# Editing a minibinder against a bacterial DUF1543 protein

The target is a bacterial protein containing a DUF1543 domain, and the sequence used here may cover only one domain of it.

Target sequence: METLKKFLYLVVVGGRSPKANVELHDVRWVIGSKIEDTFDQLRNAWFGSHNGLHIDSYKKIDSIDGYKINLKNTDKTKSKKTSLKKVEIPNKNLWFVNIGGYDPSSMQEKHEFGLIVASNSSEAKNRAKSKWLIDCKQKHKDDISEVDSFTDVDDCELIKKIRNWEIELIPDDSYVEEKNVPDWFGYMRIDKK

The site lies mainly on strands and loops. It combines a lysine-rich stretch with a second segment that runs from acidic residues to basic ones, and hydrophobic side chains occur in both. The binder is a 63-residue miniprotein with helices and a three-stranded sheet.

Starting binder: SEEDRRRVREMAENATSYRIISAIPDGDEIMVVISVKDRQGDYWLIDGLLADAQPLIDRLEAQ

Modelled complex:
């Protein structure tokens, strides 16, 4: 019953909150054999109203930055015990980075997020800023500003463990860089069966 | 457990922020994985009961 392969999913969810005038979104990383297996995790993590919760997009992350993602099951012995451990930093870890960019023609900040394999948070942040929101930076290149202040890192989070699954990065000699586009996008309600 | 909560409370004195990575109901309890950043820029994981992590959450939300 436990032999189905598990995958890492990067998921954009949307929904509403009584205190918000506009629809809100979040980005979650969750584990499942198929996307439907992640719905309970997404519902439990959602901070807003249950009614209206939906998925906007998702991507199954098999490999990233020259590494294959392997998931190790770590919870086969005891439950009800809480561990507290400092994360040992090996040479490479998986990072979530979200950057924001300002467009003076818009009241809304533009964002781009993704996963990066890096040795530390500074490297992950720097690589995200160099690779993402290029269109935003190019629009403002003609400004005479001494420093590009139109983009900034909004979030940088280490992804090491999700529930009972620990991330393992395995070098992938056959890796081909792919565009960061979703496997699916649309409007998929998960507040109702 | 009380011992686990004490260890979390001690670590929380050096914590600056947290993220709830996963929260899954298990009977009357909620199992969590929480990522914690400390003042030195290091990362910690709390893996277990939400009730045992509550001292960290309470401290950081009170700031």

All structures and binding effects described here are computed, and none has been measured.

In the starting model, binder strand 3 forms backbone hydrogen bonds with target Ser83, Lys85 and Val87. Strand 1 meets target Arg28, Trp29, Ile162 and Arg163, while helix 1 touches target Thr82 and Leu84. Each variant carries one edit and is compared with the reference, the best design up to that point.

## 1. Leu45 to Val

Changing binder Leu45 to Val sharply reduces predicted binding. In strand 3, the leucine makes a backbone hydrogen bond with target Lys85 and packs against target Val87 and Lys160. The variant has no reliable bound structure. Valine suits strands but is shorter, so it may fail to reach these side chains. The starting design remains the reference.

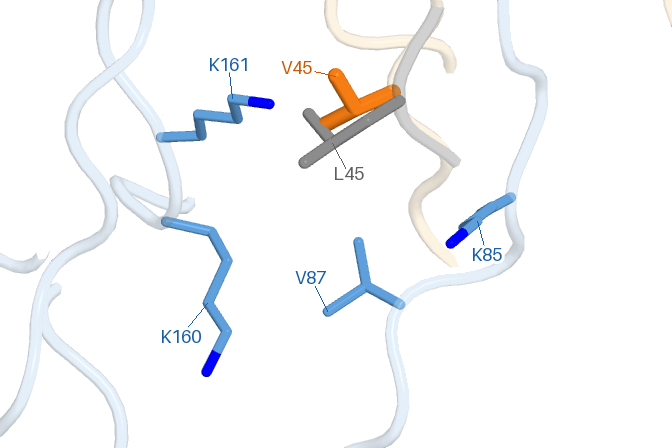
Leu45 to Val, overlaid on the reference pose near target Lys85, Val87, Lys160 and Lys161, with the old side chain gray, the new one orange and target residues blue. Only one of the repeated predictions is pictured each time, with dashes for its possible hydrogen bonds; the discussion ignores those that don't recur across predictions.

## 2. Tyr43 to Trp

With Trp in place of binder Tyr43, predicted affinity increases. The tyrosine, also in strand 3, pairs its backbone with target Val87 and packs against target Val87, Trp95 and Leu158. Tryptophan keeps all of this and reaches target Glu157 too, suggesting that the larger ring covers this mostly hydrophobic patch more fully.

Neighboring contacts also shift. Binder Ile21 and Ser35 now engage target Glu157, while binder Ile20 loses its hydrogen bond to target Arg28. Binder Lys37 gives up its links to target Cys156 and Glu157 and lies near the like-charged target Lys125. The variant becomes the reference.

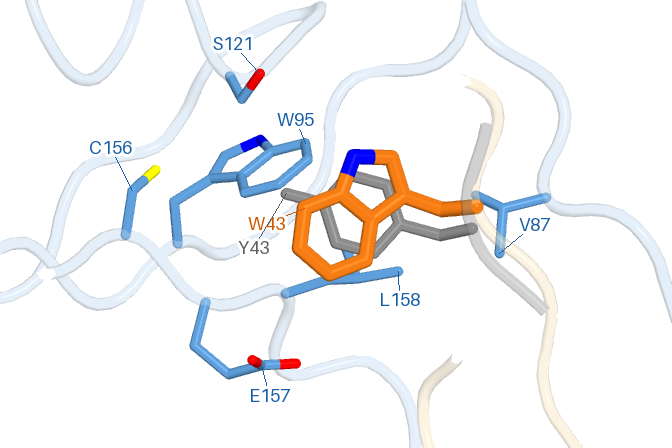
Tyr43 to Trp, with target Val87, Trp95, Ser121, Cys156, Glu157 and Leu158.

## 3. Leu45 to Phe

Replacing binder Leu45 with Phe gives a better predicted binder. In the current reference, the leucine side chain packs only against target Lys160. Phenylalanine preserves the backbone bond to target Lys85 and spans target Val87, Leu158, Lys160 and Lys161. Lysines have long hydrocarbon stems that can support a nonpolar ring, and better filling of this space would also fit the valine result.

Binder Ile20 regains its bond to target Arg28, although binder Trp43 stops packing on target Val87, and binder Ile21 and Ser35 release target Glu157. The new reference carries both Trp43 and Phe45.

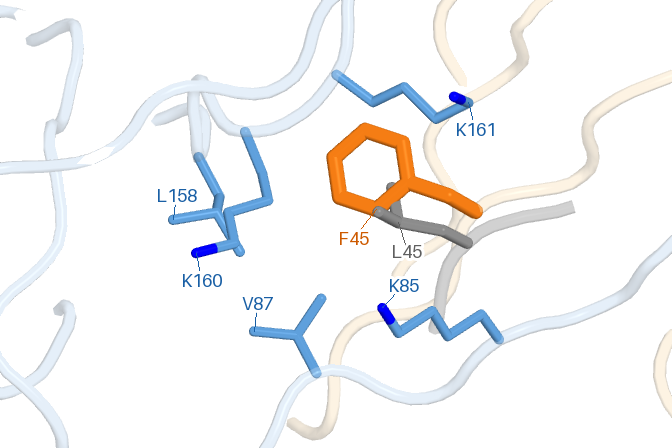
Leu45 to Phe, with target Lys85, Val87, Leu158, Lys160 and Lys161.

## 4. Trp44 to Glu

When binder Trp44 becomes Glu, predicted affinity decreases steeply. This strand 3 tryptophan rests against target Lys86. Glutamate could in principle form a salt bridge there, yet the variant cannot be placed on the target with confidence. The broad ring probably supplies packing that a complementary charge cannot replace. Trp44 stays.

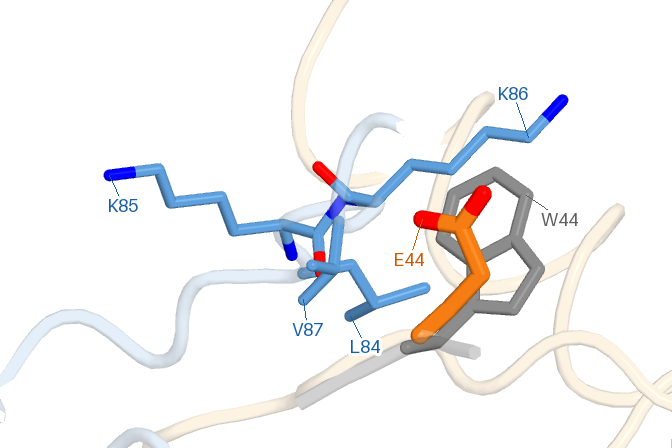
Trp44 to Glu, overlaid on the reference pose near target Leu84, Lys85, Lys86 and Val87.

## 5. Leu49 to Gly

The edit of binder Leu49 to Gly yields a poorer predicted binder. At the end of strand 3, the leucine backbone hydrogen-bonds to target Thr82, whereas glycine only grazes that residue. Glycine can make the same backbone bonds, so the leucine side chain may help by holding the chain in position. The reference keeps Leu49.

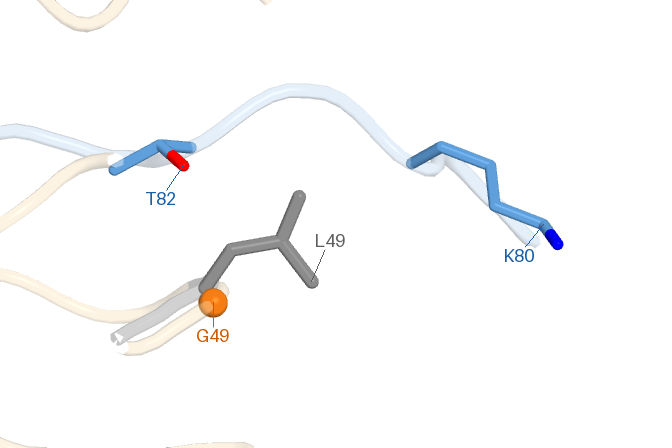
Leu49 to Gly, with target Lys80 and Thr82.

## 6. Val8 to Ser

Predicted binding is greatly reduced by changing binder Val8 to Ser. The valine, in helix 1, makes only marginal contact with target Leu84, but the variant has no dependable pose. So faint a contact hardly explains the loss. A small polar residue may instead weaken the packing of the helix within the binder. The edit is dropped.

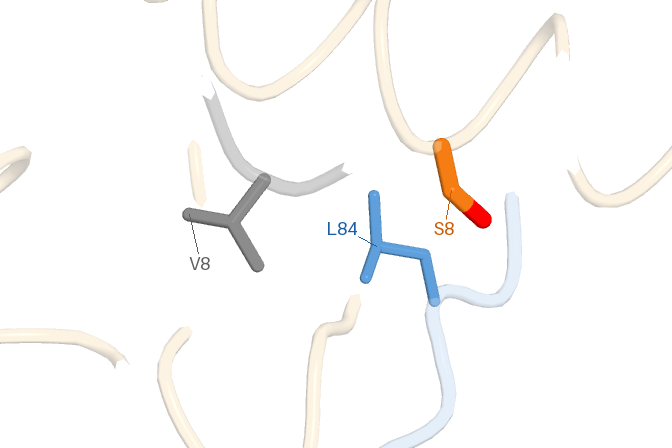
Val8 to Ser, overlaid on the reference pose near target Leu84.

## 7. Phe45 to Tyr

Changing binder Phe45 to Tyr decreases predicted affinity. Tyrosine retains the backbone bond to target Lys85 and the packing on target Val87, Lys160 and Lys161. It adds hydrogen bonds to the backbone of target Leu158, Lys160 and Lys161, but no longer packs on Leu158. Elsewhere, binder Ser35, Trp43 and Trp44 gain contacts, while binder Ile21 loses its packing on target Trp29.

Added hydrogen bonds need not be a net gain, because a buried hydroxyl must first shed its water. That cost and the lost hydrophobic packing may outweigh the new bonds. Phe45 is retained.

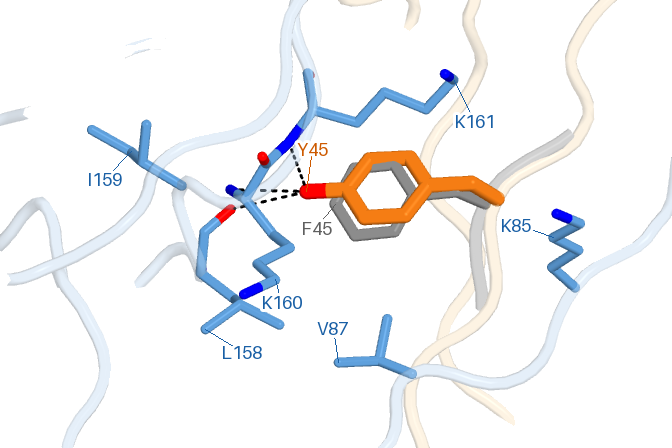
Phe45 to Tyr, with target Lys85, Val87, Leu158, Ile159, Lys160 and Lys161.

## 8. Val33 to Ala

Shortening binder Val33 to Ala produces a much poorer predicted binder. From strand 2, the valine packs against target Lys161 and Arg163. With alanine, the bound arrangement becomes uncertain. The smaller residue probably leaves a gap beside these long side chains, and it is also less favorable in a strand. The reference does not change.

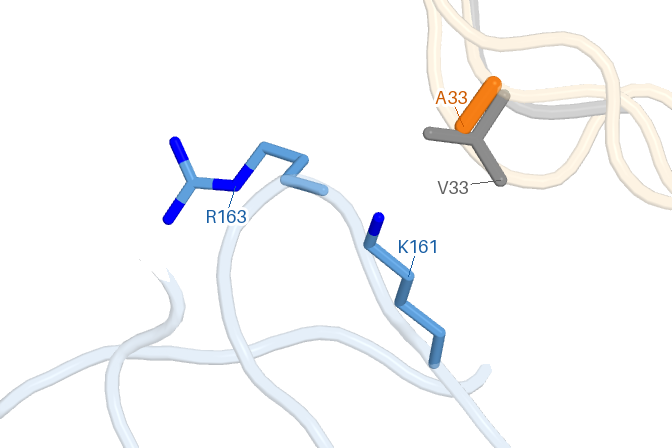
Val33 to Ala, with target Lys161 and Arg163.

## 9. Ile21 to Trp

With binder Ile21 enlarged to Trp, predicted binding is severely reduced. This strand 1 isoleucine hydrogen-bonds through its backbone to target Arg28 and packs against target Trp29 and Ile162. No convincing complex emerges for the variant. Although larger rings help at binder positions 43 and 45, this space may be too tight for one. Ile21 is kept.

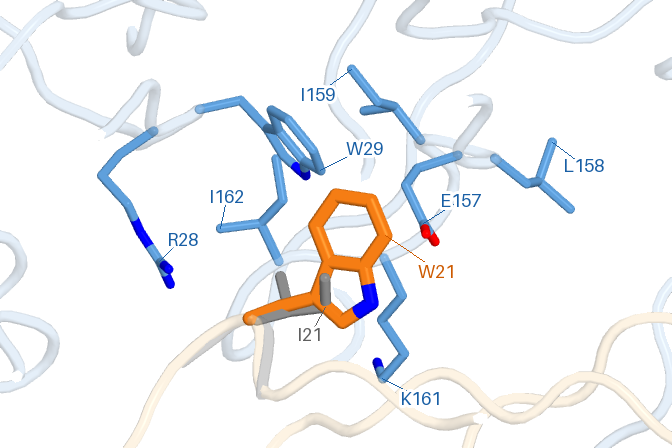
Ile21 to Trp, overlaid on the reference pose near target Arg28, Trp29, Glu157, Leu158, Ile159, Lys161 and Ile162.

## 10. Asp26 to Glu

Exchanging binder Asp26 for Glu leaves predicted binding essentially unchanged. The aspartate, at the end of strand 1, forms a salt bridge with target Lys80, while the longer glutamate finds no lasting partner. Meanwhile, binder Asp47 gains a salt bridge with target Lys76, and binder Trp43 packs on target Val87 again. Either the original bridge contributes little or these gains offset its loss. The edit is not carried forward.

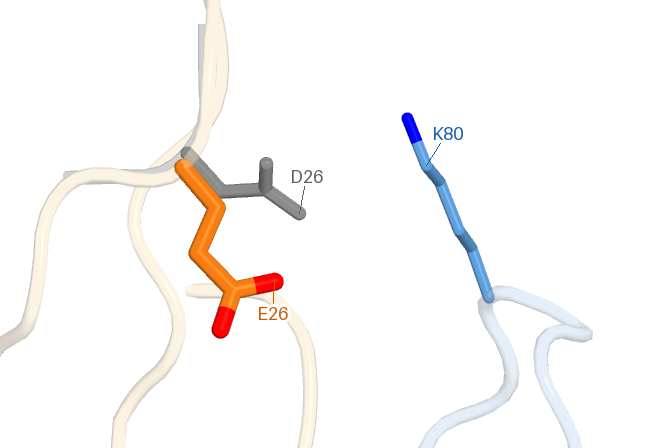
Asp26 to Glu, with target Lys80.

## 11. Ile20 to Thr

Predicted affinity stays about the same when binder Ile20 becomes Thr. Both residues hydrogen-bond to target Arg28 through the backbone of strand 1, which probably explains why a more polar side chain is tolerated. Added packing of binder Trp43 on target Val87 and binder Trp44 on target Lys85 brings no clear benefit. The reference keeps Ile20.

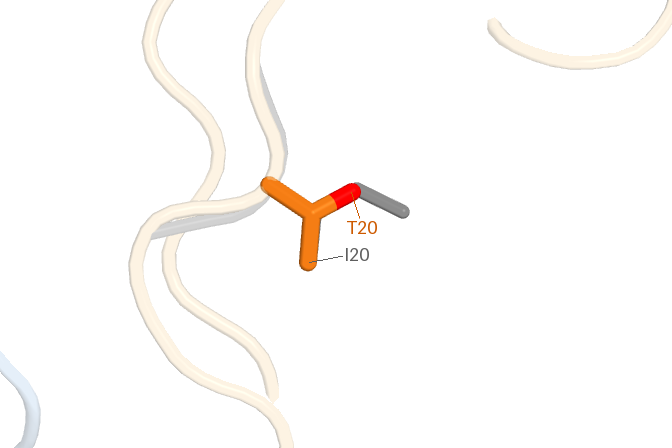
Ile20 to Thr, with no target residue near enough to be drawn.

## 12. Arg7 to Tyr

Substituting Tyr for binder Arg7 makes a far poorer predicted binder. The arginine, in helix 1, only brushes target Leu84, and the variant's position on the target is unreliable. The contacts do not account for this, though a rigid ring might fit badly where a flexible, charged chain sits. Arg7 stays.

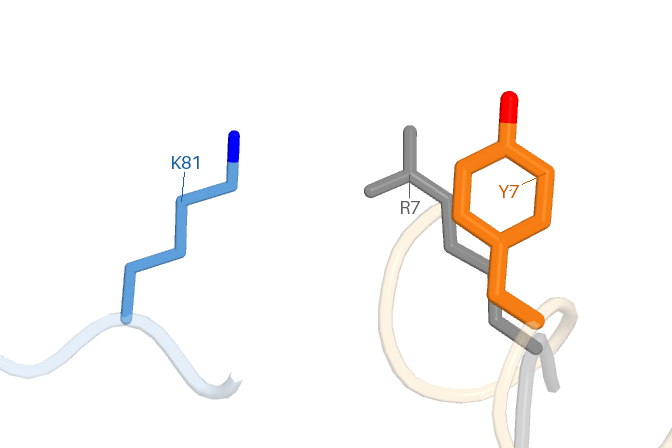
Arg7 to Tyr, overlaid on the reference pose near target Lys81.

## 13. Gly48 to Val

Changing binder Gly48 to Val causes a large decrease in predicted affinity. The strand 3 glycine lightly touches target Lys81 and Thr82. Valine packs on Thr82, and binder Arg7 and Asp47 gain contacts with target Leu84 and Ser83, respectively. However, binder Asp4 and Leu49 lose their hydrogen bonds to target Thr82, and binder Asp47 stops packing on target Lys161. The added bulk appears to disturb a close fit with the target loop, so the edit is discarded.

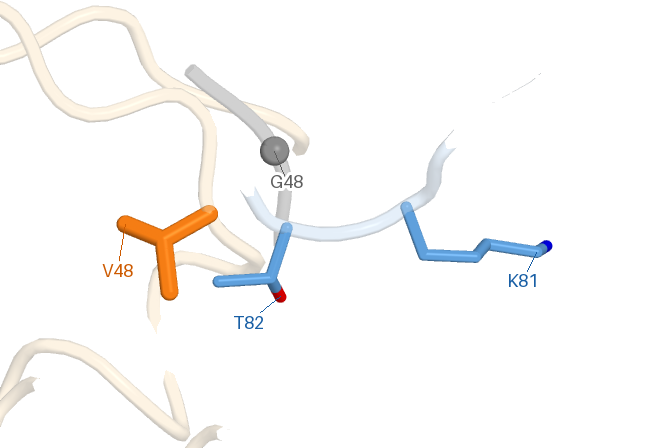
Gly48 to Val, with target Lys81 and Thr82.

## 14. Ile20 to Leu

With Leu replacing binder Ile20, predicted binding is about unchanged. The backbone bond to target Arg28 persists, and binder Trp44 adds packing on target Leu84 and Lys85. Together with the threonine variant, this suggests that position 20 serves the interface mainly through its backbone. The reference stays as it is.

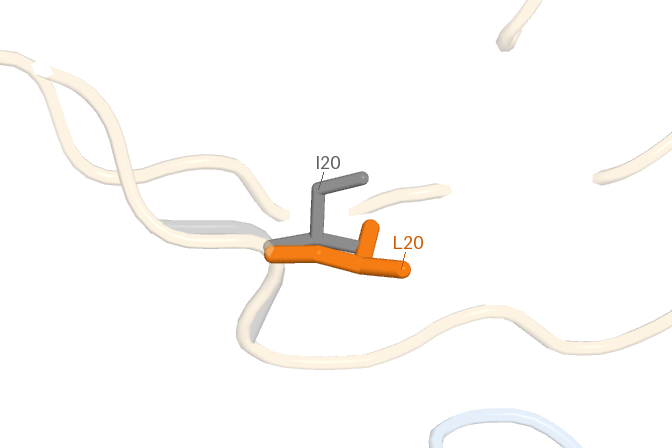
Ile20 to Leu, with no target residue within drawing range.

## 15. Ala23 to Val

Predicted binding is improved by changing binder Ala23 to Val. The strand 1 alanine hydrogen-bonds through its backbone to Asn44, in a target helix. Valine keeps that bond and also packs against the asparagine. In addition, binder Trp44 packs on target Leu84, and binder Asp47 forms a salt bridge with target Lys76. A modestly larger, strand-favoring side chain plausibly fills spare room while steadying the backbone. This variant becomes the reference.

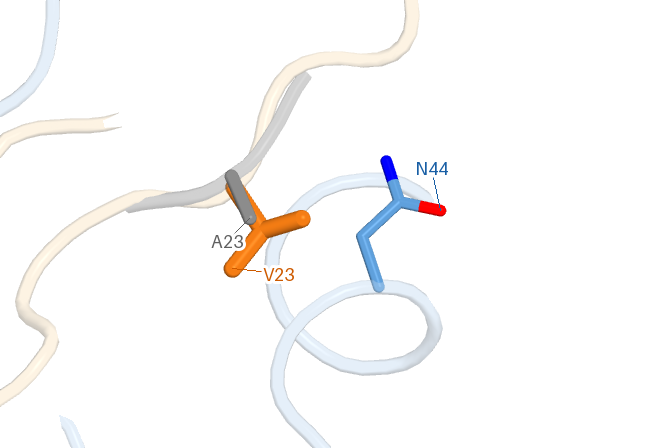
Ala23 to Val, with target Asn44.

## The final design

The best design combines Tyr43 to Trp, Leu45 to Phe and Ala23 to Val. It is a much better predicted binder than the starting sequence, and its interface is modelled with confidence.

Final binder: SEEDRRRVREMAENATSYRIISVIPDGDEIMVVISVKDRQGDWWFIDGLLADAQPLIDRLEAQ

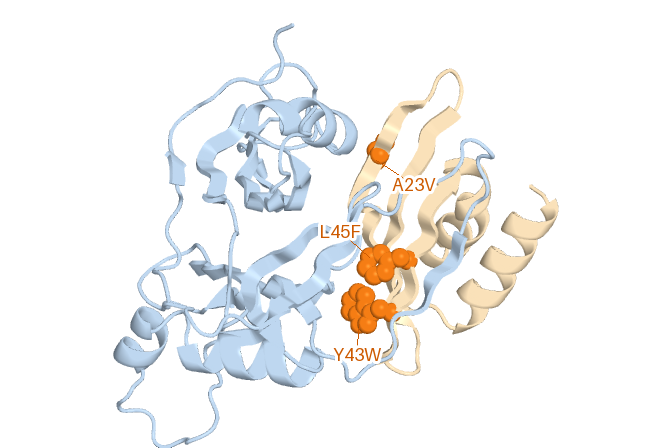
The whole final complex, with the target pale blue, the binder pale orange and the side chains that differ from the start shown as orange spheres.

## What this target wants from a binder

The predictions favor a binder strand that pairs with the backbone of target Ser83, Lys85 and Val87 and carries large aromatic side chains. These are Trp43 against target Trp95, Glu157 and Leu158, Trp44 against target Leu84 and Lys86, and Phe45 against target Val87, Leu158, Lys160 and Lys161.

Elsewhere they favor compact, branched hydrophobic residues: binder Ile21 at target Trp29 and Ile162, Val23 at target Asn44, and Val33 at target Lys161 and Arg163. Near target Thr82, binder Gly48 and Leu49 are preferred, as are Arg7 and Val8 in helix 1, for less clear reasons. Acidic binder residues complement the target's lysines, though position 26 accepts Glu as well as Asp, and position 20 tolerates Thr or Leu.

The predictions argue against shrinking binder positions 8, 33, 45 or 49, or adding bulk at 21 or 48. They also disfavor tyrosine at 7, and trading aromatic packing for a negative charge at 44 or for hydroxyl hydrogen bonds at 45.